# Side-chain substitutions in a minibinder against a fructose phosphotransferase IIB component

The target is the bacterial fructose-specific phosphotransferase enzyme IIB component.

Target sequence: MICFSRIDDRLIHGQVVTTWVNLHRIEQIIVLNDAVAADPTQKQILTMAAPQGIKVVAFGIEKFGEVLQKTQITRRTMLLFTNSIDVLRTVELGVSIDKLNVGGMRYQAGREQLSKAVSVTPEERQAFKTLLEKGVEVTVQMVPNDEKLNLQEII

Starting binder sequence: SFLAPYFPDPFDEFIFLEMMANKLMKKIMKLGKKLGLKKEAKKAIKKVEKEKEKMVDEVLKEQ

The two are predicted to dock like this:
Amino acid sequence: MICFSRIDDRLIHGQVVTTWVNLHRIEQIIVLNDAVAADPTQKQILTMAAPQGIKVVAFGIEKFGEVLQKTQITRRTMLLFTNSIDVLRTVELGVSIDKLNVGGMRYQAGREQLSKAVSVTPEERQAFKTLLEKGVEVTVQMVPNDEKLNLQEII
Amino acid sequence: SFLAPYFPDPFDEFIFLEMMANKLMKKIMKLGKKLGLKKEAKKAIKKVEKEKEKMVDEVLKEQ
Repeated sequence: MICFSRIDDRLIHGQVVTTWVNLHRIEQIIVLNDAVAADPTQKQILTMAAPQGIKVVAFGIEKFGEVLQKTQITRRTMLLFTNSIDVLRTVELGVSIDKLNVGGMRYQAGREQLSKAVSVTPEERQAFKTLLEKGVEVTVQMVPNDEKLNLQEII
Repeated sequence: SFLAPYFPDPFDEFIFLEMMANKLMKKIMKLGKKLGLKKEAKKAIKKVEKEKEKMVDEVLKEQ
């Protein structure tokens, strides 16, 4: 069962993912990213960063949607993304995401800063707006102890 | 697929295929670096990825 969905453009780093894994009793993390899924080196970095006892794998987004048309996920699963465009693509393939956590989207050229932790391109801004229109609850929170910030208030 | 008896849920079979391919590619990368055979290792890694995709497609066809 998909019980937690998060955007973090650093994917798995430090103890941050461990806090969310423990809170939601996650058994596996699925990184949904076409570039990562196609790159053996990036996949090795993910497996090295995996919390103890947690399976971490990467899928391309269309392949993941194809697999879920024919199967069910029974294990407690975290979906991990680097941007809102990929979240929207996943939702448009029929994957149910009711709540989205945004941990971090670092400033880079082409991104506009919305808060200390969140910067977006125009395309990422539009993807967030579309997710909100579809009824997805979007909350900015790096770690569980942080106060929640509703993305709709800053987009 | 011949792996189906070991996985009551077909989704776990897809996870297994990804993890096994990743483990094999990791071993190939390490061996290629140790022996100075990086070009040969890259070719072998592409073959592992291609074979994994064939297995994924076979499992999907069986659903």

All structures and outcomes here come from computed predictions of the interface, not from measurements.

## Design 1: Lys26Gly

Lys26, in the binder's first helix, rests against Gln44 in a target helix. Replacing it with glycine is predicted to be helpful, and this design becomes the running best. Gly26 only grazes Gln44, while binder Phe11 gains contact with target Thr71. The lysine contact seems dispensable, and removing the long side chain may let the helix settle more comfortably.

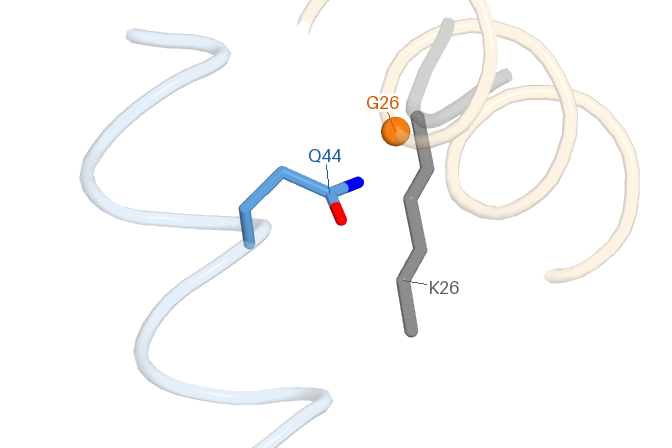
Lys26Gly beside target Gln44, with the old side chain in gray, the new residue in orange and the target in blue. Here and below, any dashes link polar atoms that lie close in one sampled model; the text follows the consensus of the predictions, so the two can differ.

## Design 2: Gln63His

The binder's last residue, Gln63, lies against target Lys70. Histidine here is predicted to be harmless but brings no gain, so the running best stands. His63 touches both Lys70 and Thr71, while binder Phe11 loses Thr71. Contacts at this edge appear to be traded without net benefit.

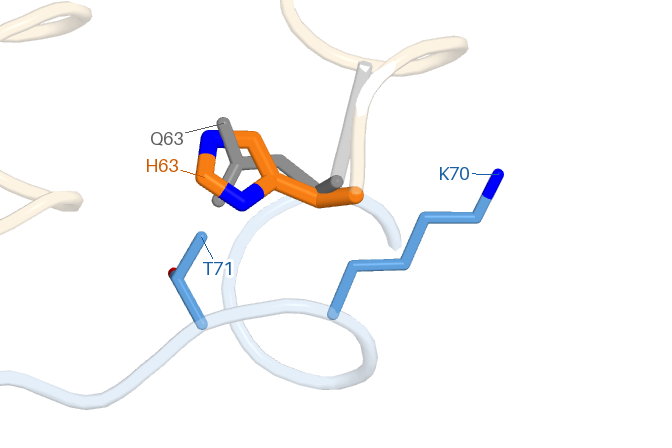
Gln63His with target Lys70 and Thr71.

## Design 3: Met29Tyr

Met29, in the binder's first helix, contacts target Pro40 and Gln44. The change to tyrosine is predicted to be harmful, and methionine stays. Tyr29 makes no lasting contact with the target, probably because a rigid ring cannot follow this helical surface as flexible methionine does.

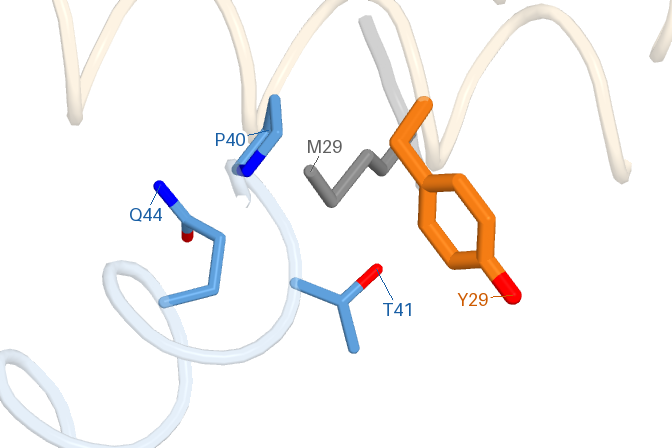
Met29Tyr near target Pro40, Thr41 and Gln44.

## Design 4: Asp57Trp

In the binder's second helix, Asp57 forms a salt bridge with target Lys63. Tryptophan in its place is predicted to be harmful and is not kept. Trp57 finds no stable partner, and binder Phe11 loses contact with target Phe59 and Thr71. Giving up a charge pair for an unused bulky ring is the likely cost.

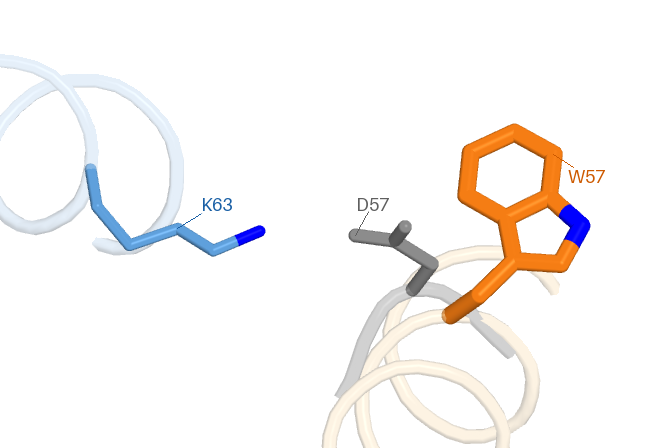
Asp57Trp and target Lys63.

## Design 5: Ile15Glu

Ile15, in the binder's first helix, sits on the target's strands, touching Gln28, Ile30, Lys55 and Val57. Glutamate is predicted to be very harmful, leaving the running best unchanged. The binder can no longer be placed reliably, so new contacts cannot be assigned. A plausible cause is the cost of burying a charge against nonpolar Ile30 and Val57.

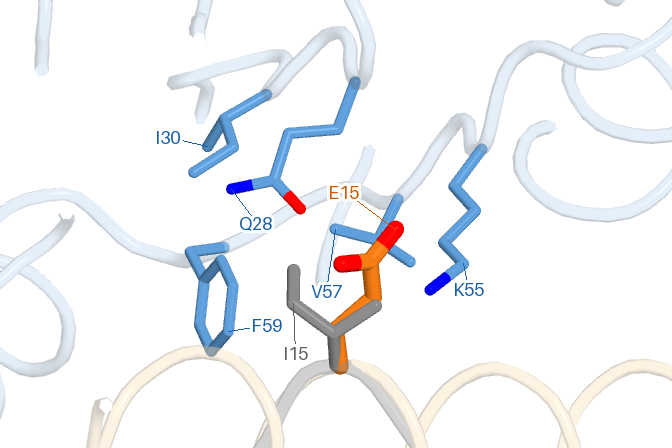
Ile15Glu laid onto the running best's pose, with target Gln28, Ile30, Lys55, Val57 and Phe59.

## Design 6: Glu18Ile

One helical turn along, binder Glu18 lies across target Val57 and Phe59. The isoleucine substitution is predicted to be strongly harmful, so Glu18 remains. No trustworthy bound arrangement emerges. Although nonpolar neighbors might seem to invite isoleucine, the site may need glutamate's reach or its polar tip; the contacts alone do not explain the result.

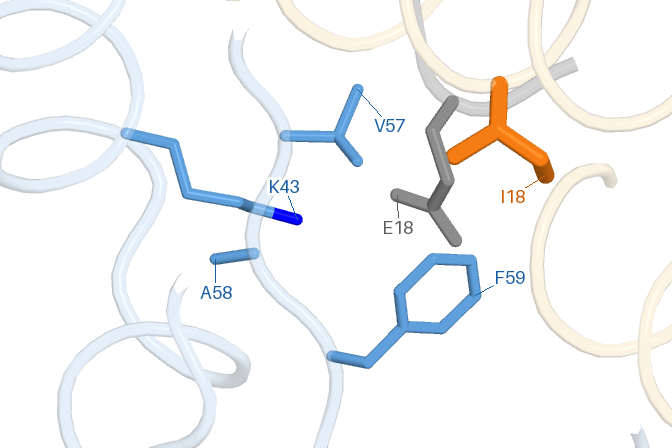
Glu18Ile superimposed on the running best's pose, near target Lys43, Val57, Ala58 and Phe59.

## Design 7: Met19Trp

Binder Met19 leans on Lys55 in a target strand. Exchanging it for tryptophan is predicted to be harmless, without displacing the running best. Trp19 touches the same lysine, while binder Asn22 loses a backbone hydrogen bond with target Gln44. There seems to be room for the ring but no further surface for it to use.

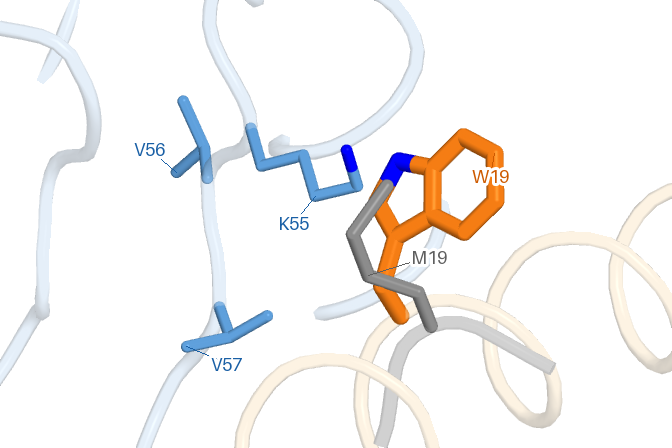
Met19Trp alongside target Lys55, Val56 and Val57.

## Design 8: Asp9Asn/Met25Val

Asp9, in the loop before the binder's first helix, touches target Thr74 and hydrogen-bonds to it, including to its backbone. Met25, within that helix, contacts target Pro40. Together the substitutions are predicted to be helpful, and both enter the running best.

Asn9 hydrogen-bonds to Thr74 and to the backbone of target Gln72, whereas Val25 only brushes target Pro40 and Gln44. An amide can donate as well as accept hydrogen bonds, which may suit this target loop, but neither substitution can be credited alone.

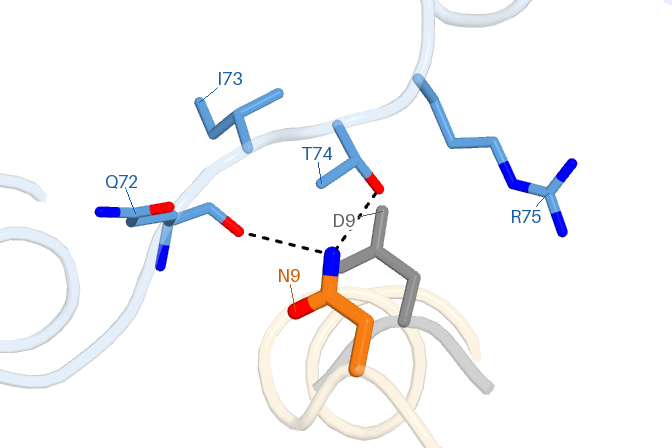
Asp9Asn beside target Gln72, Ile73, Thr74 and Arg75.

## Design 9: Glu53Asp/Leu60Ile

In the binder's second helix, Glu53 just reaches target Lys63, and Leu60 rests on target Glu66 and Val67. This pair is predicted to be neutral and is not carried forward. The shorter Asp53 has no persistent contact, while Ile60 keeps leucine's partners and adds target Lys70. Both substitutions preserve chemical character, which may explain the unchanged outcome.

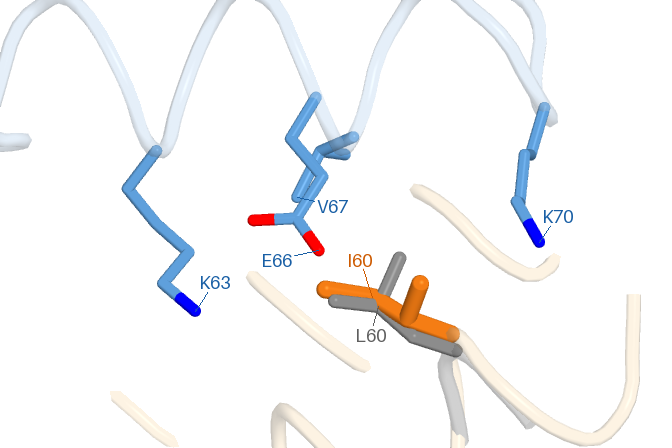
Leu60Ile with target Lys63, Glu66, Val67 and Lys70.

## Design 10: Lys27Ile

Lys27, in the binder's first helix, has no regular partner on the target. Isoleucine is predicted to be harmless here, and the running best keeps its lysine. Ile27 likewise makes no sustained contact, suggesting that the position lies outside the interface.

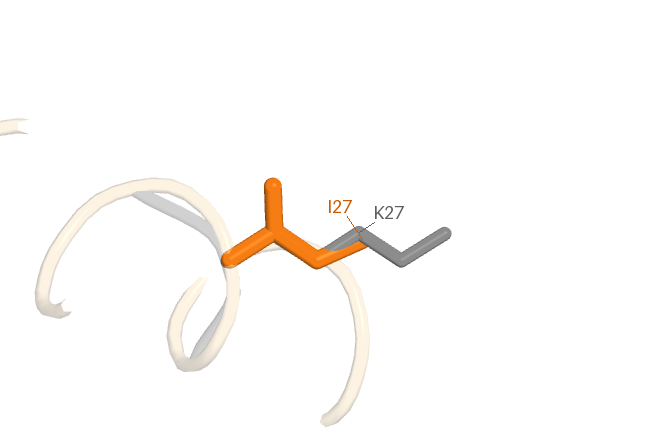
Lys27Ile, with no target residue close enough to draw.

## Design 11: Asn9Thr

Binder Asn9 hydrogen-bonds to target Thr74 and the Gln72 backbone. Substituting threonine is predicted to be harmful, so asparagine is retained. Thr9 makes only glancing contact with target Thr71, Gln72 and Thr74. Its hydroxyl probably falls short of the hydrogen bonds that both aspartate and asparagine can make to this loop.

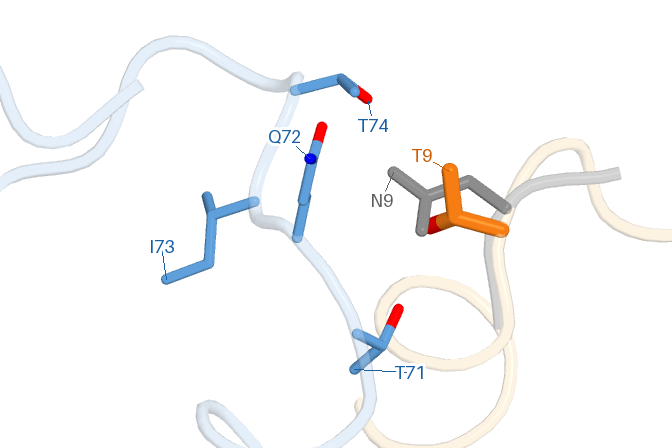
Asn9Thr near target Thr71, Gln72, Ile73 and Thr74.

## Design 12: Ile15Tyr/Val25Ile

In the running best, Ile15 contacts target Gln28, Ile30, Val57 and Phe59, while Val25 skims target Pro40 and Gln44. The combination is predicted to be very harmful, and neither substitution is kept.

Tyr15 touches Val57 and target Lys55 but loses the other partners, and Ile25 meets Pro40. Binder Glu18 also leaves Phe59 and forms a salt bridge with target Lys43. The large ring may push the helix out of place on the strands, although a contribution from Ile25 cannot be excluded.

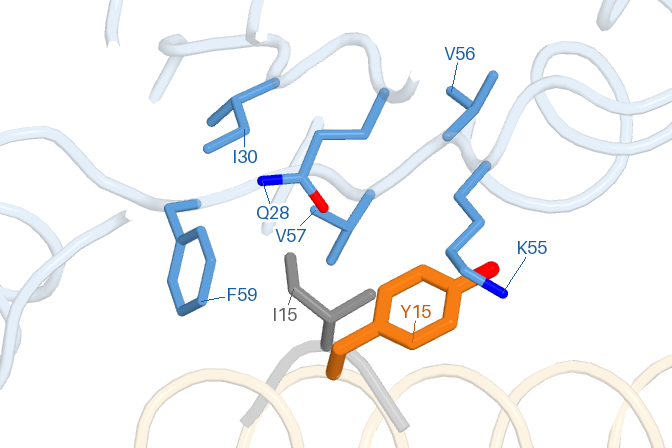
Ile15Tyr with target Gln28, Ile30, Lys55, Val56, Val57 and Phe59.

## Design 13: Ile15Met/Leu60Asp

Binder Ile15 covers the same strand patch, and Leu60 lies on target Glu66 and Val67. Changing both is predicted to be harmless overall, and the running best stays as it is.

Met15 keeps all of isoleucine's partners, suggesting that a flexible nonpolar chain also fits. Asp60 gives up leucine's packing for a salt bridge with target Lys63, while binder Asp57 loses its own bridge to that lysine. Gains and losses may cancel.

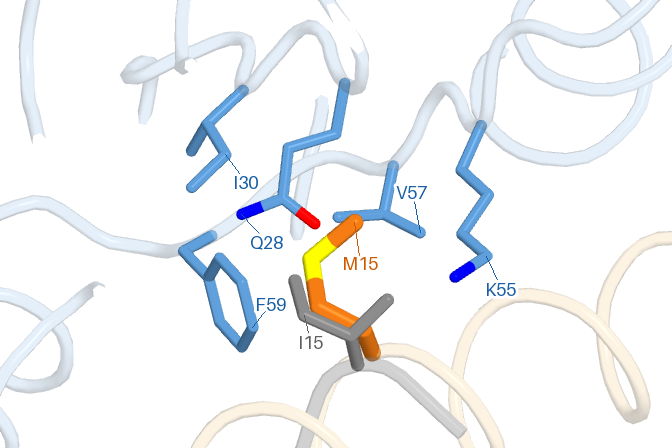
Ile15Met among target Gln28, Ile30, Lys55, Val57 and Phe59.

## Design 14: Phe14Ile

Phe14, in the binder's first helix, touches target Val67. Isoleucine at this position is predicted to be helpful and joins the running best. Ile14 contacts both Val67 and target Phe59, while binder Phe11 gains target Thr71 and binder Leu60 gains target Lys70. The smaller branched side chain probably fits better where the target's strand meets its helix.

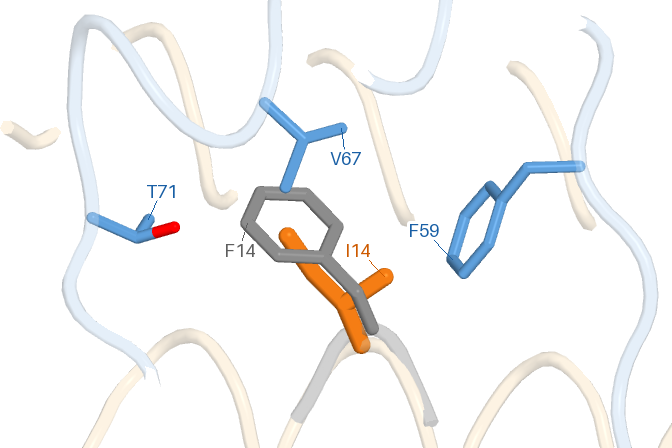
Phe14Ile beside target Phe59, Val67 and Thr71.

## Design 15: Glu53Gln

Binder Glu53 now forms a salt bridge with target Lys63. Removing its charge with glutamine is predicted to be harmless, though not an improvement, so glutamate stays. Gln53 scarcely reaches the lysine. The bridge may be expendable because binder Asp57 also pairs with Lys63.

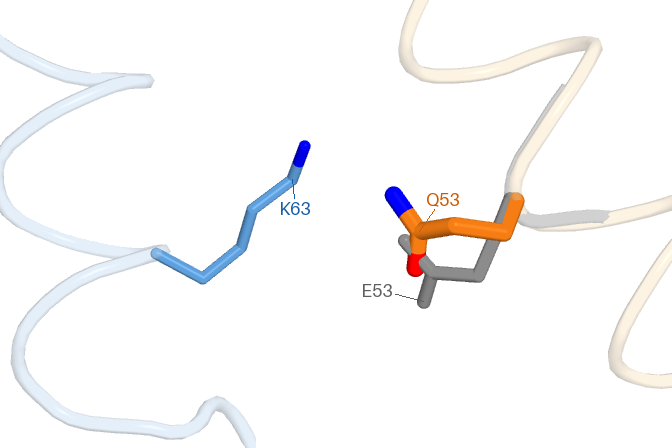
Glu53Gln and target Lys63.

## Design 16: Asp12Leu

Near the start of the binder's first helix, Asp12 makes a salt bridge with Arg75 in a target loop. Leucine is predicted to be harmful and is not adopted. Leu12 still touches Arg75, but nonpolar contact apparently cannot make up for the lost charge pair.

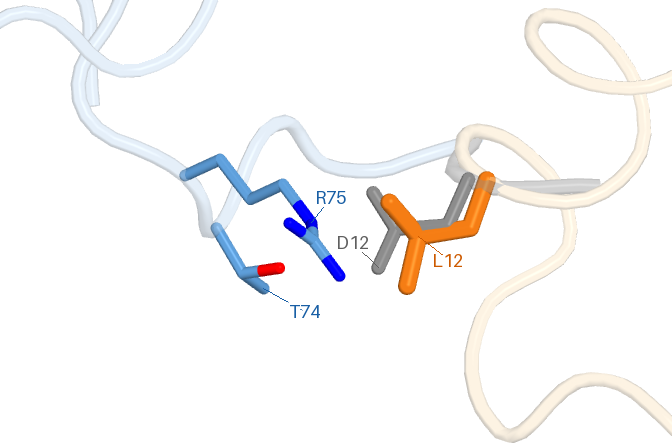
Asp12Leu near target Thr74 and Arg75.

## The overall best design

Design 14 is the best of the series, carrying Asp9Asn/Phe14Ile/Met25Val/Lys26Gly. It is predicted to be far better than the starting binder, and its interface is modelled with confidence.

Final binder sequence: SFLAPYFPNPFDEIIFLEMMANKLVGKIMKLGKKLGLKKEAKKAIKKVEKEKEKMVDEVLKEQ

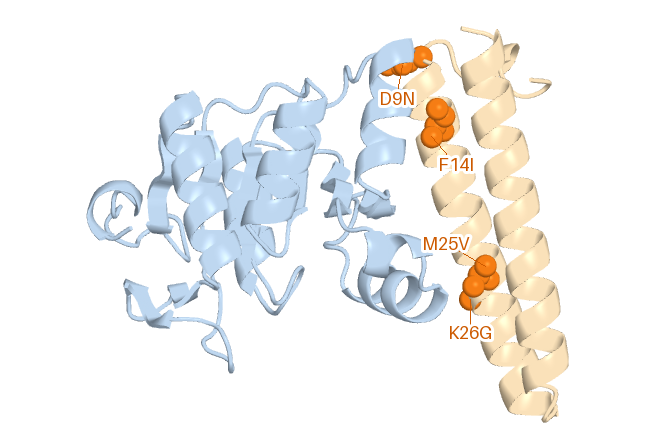
The whole final complex, with the target in pale blue, the binder in pale orange and the side chains that differ from the start as orange spheres.

## What this target wants from a binder

The predictions favor a nonpolar center on the binder's first helix. Phe11, never varied here, nestles among target Ile30, Phe64, Val67, Leu68, Thr71 and Ile73. Beside it, isoleucines at binder positions 14 and 15 cover target Val57, Phe59 and Val67. Methionine appears tolerable at 15, whereas glutamate is strongly disfavored, as is tyrosine when combined with Val25Ile. Long, flexible side chains are preferred further along the binder helix: Glu18 over isoleucine, and Met29 over tyrosine.

Around this center, the predictions favor matched polar groups: binder Asn9 hydrogen-bonding to target Gln72 and Thr74, binder Asp12 pairing with target Arg75, and an acidic residue such as binder Asp57 within reach of target Lys63. Glycine is preferred to lysine at binder position 26, while positions 19, 27, 53, 60 and 63 tolerate the substitutions tried. The changes to avoid are those that put charge, and probably a large ring, at position 15, or that trade the interactions of Asn9, Asp12, Glu18, Met29 or Asp57 for a side chain unable to reproduce them.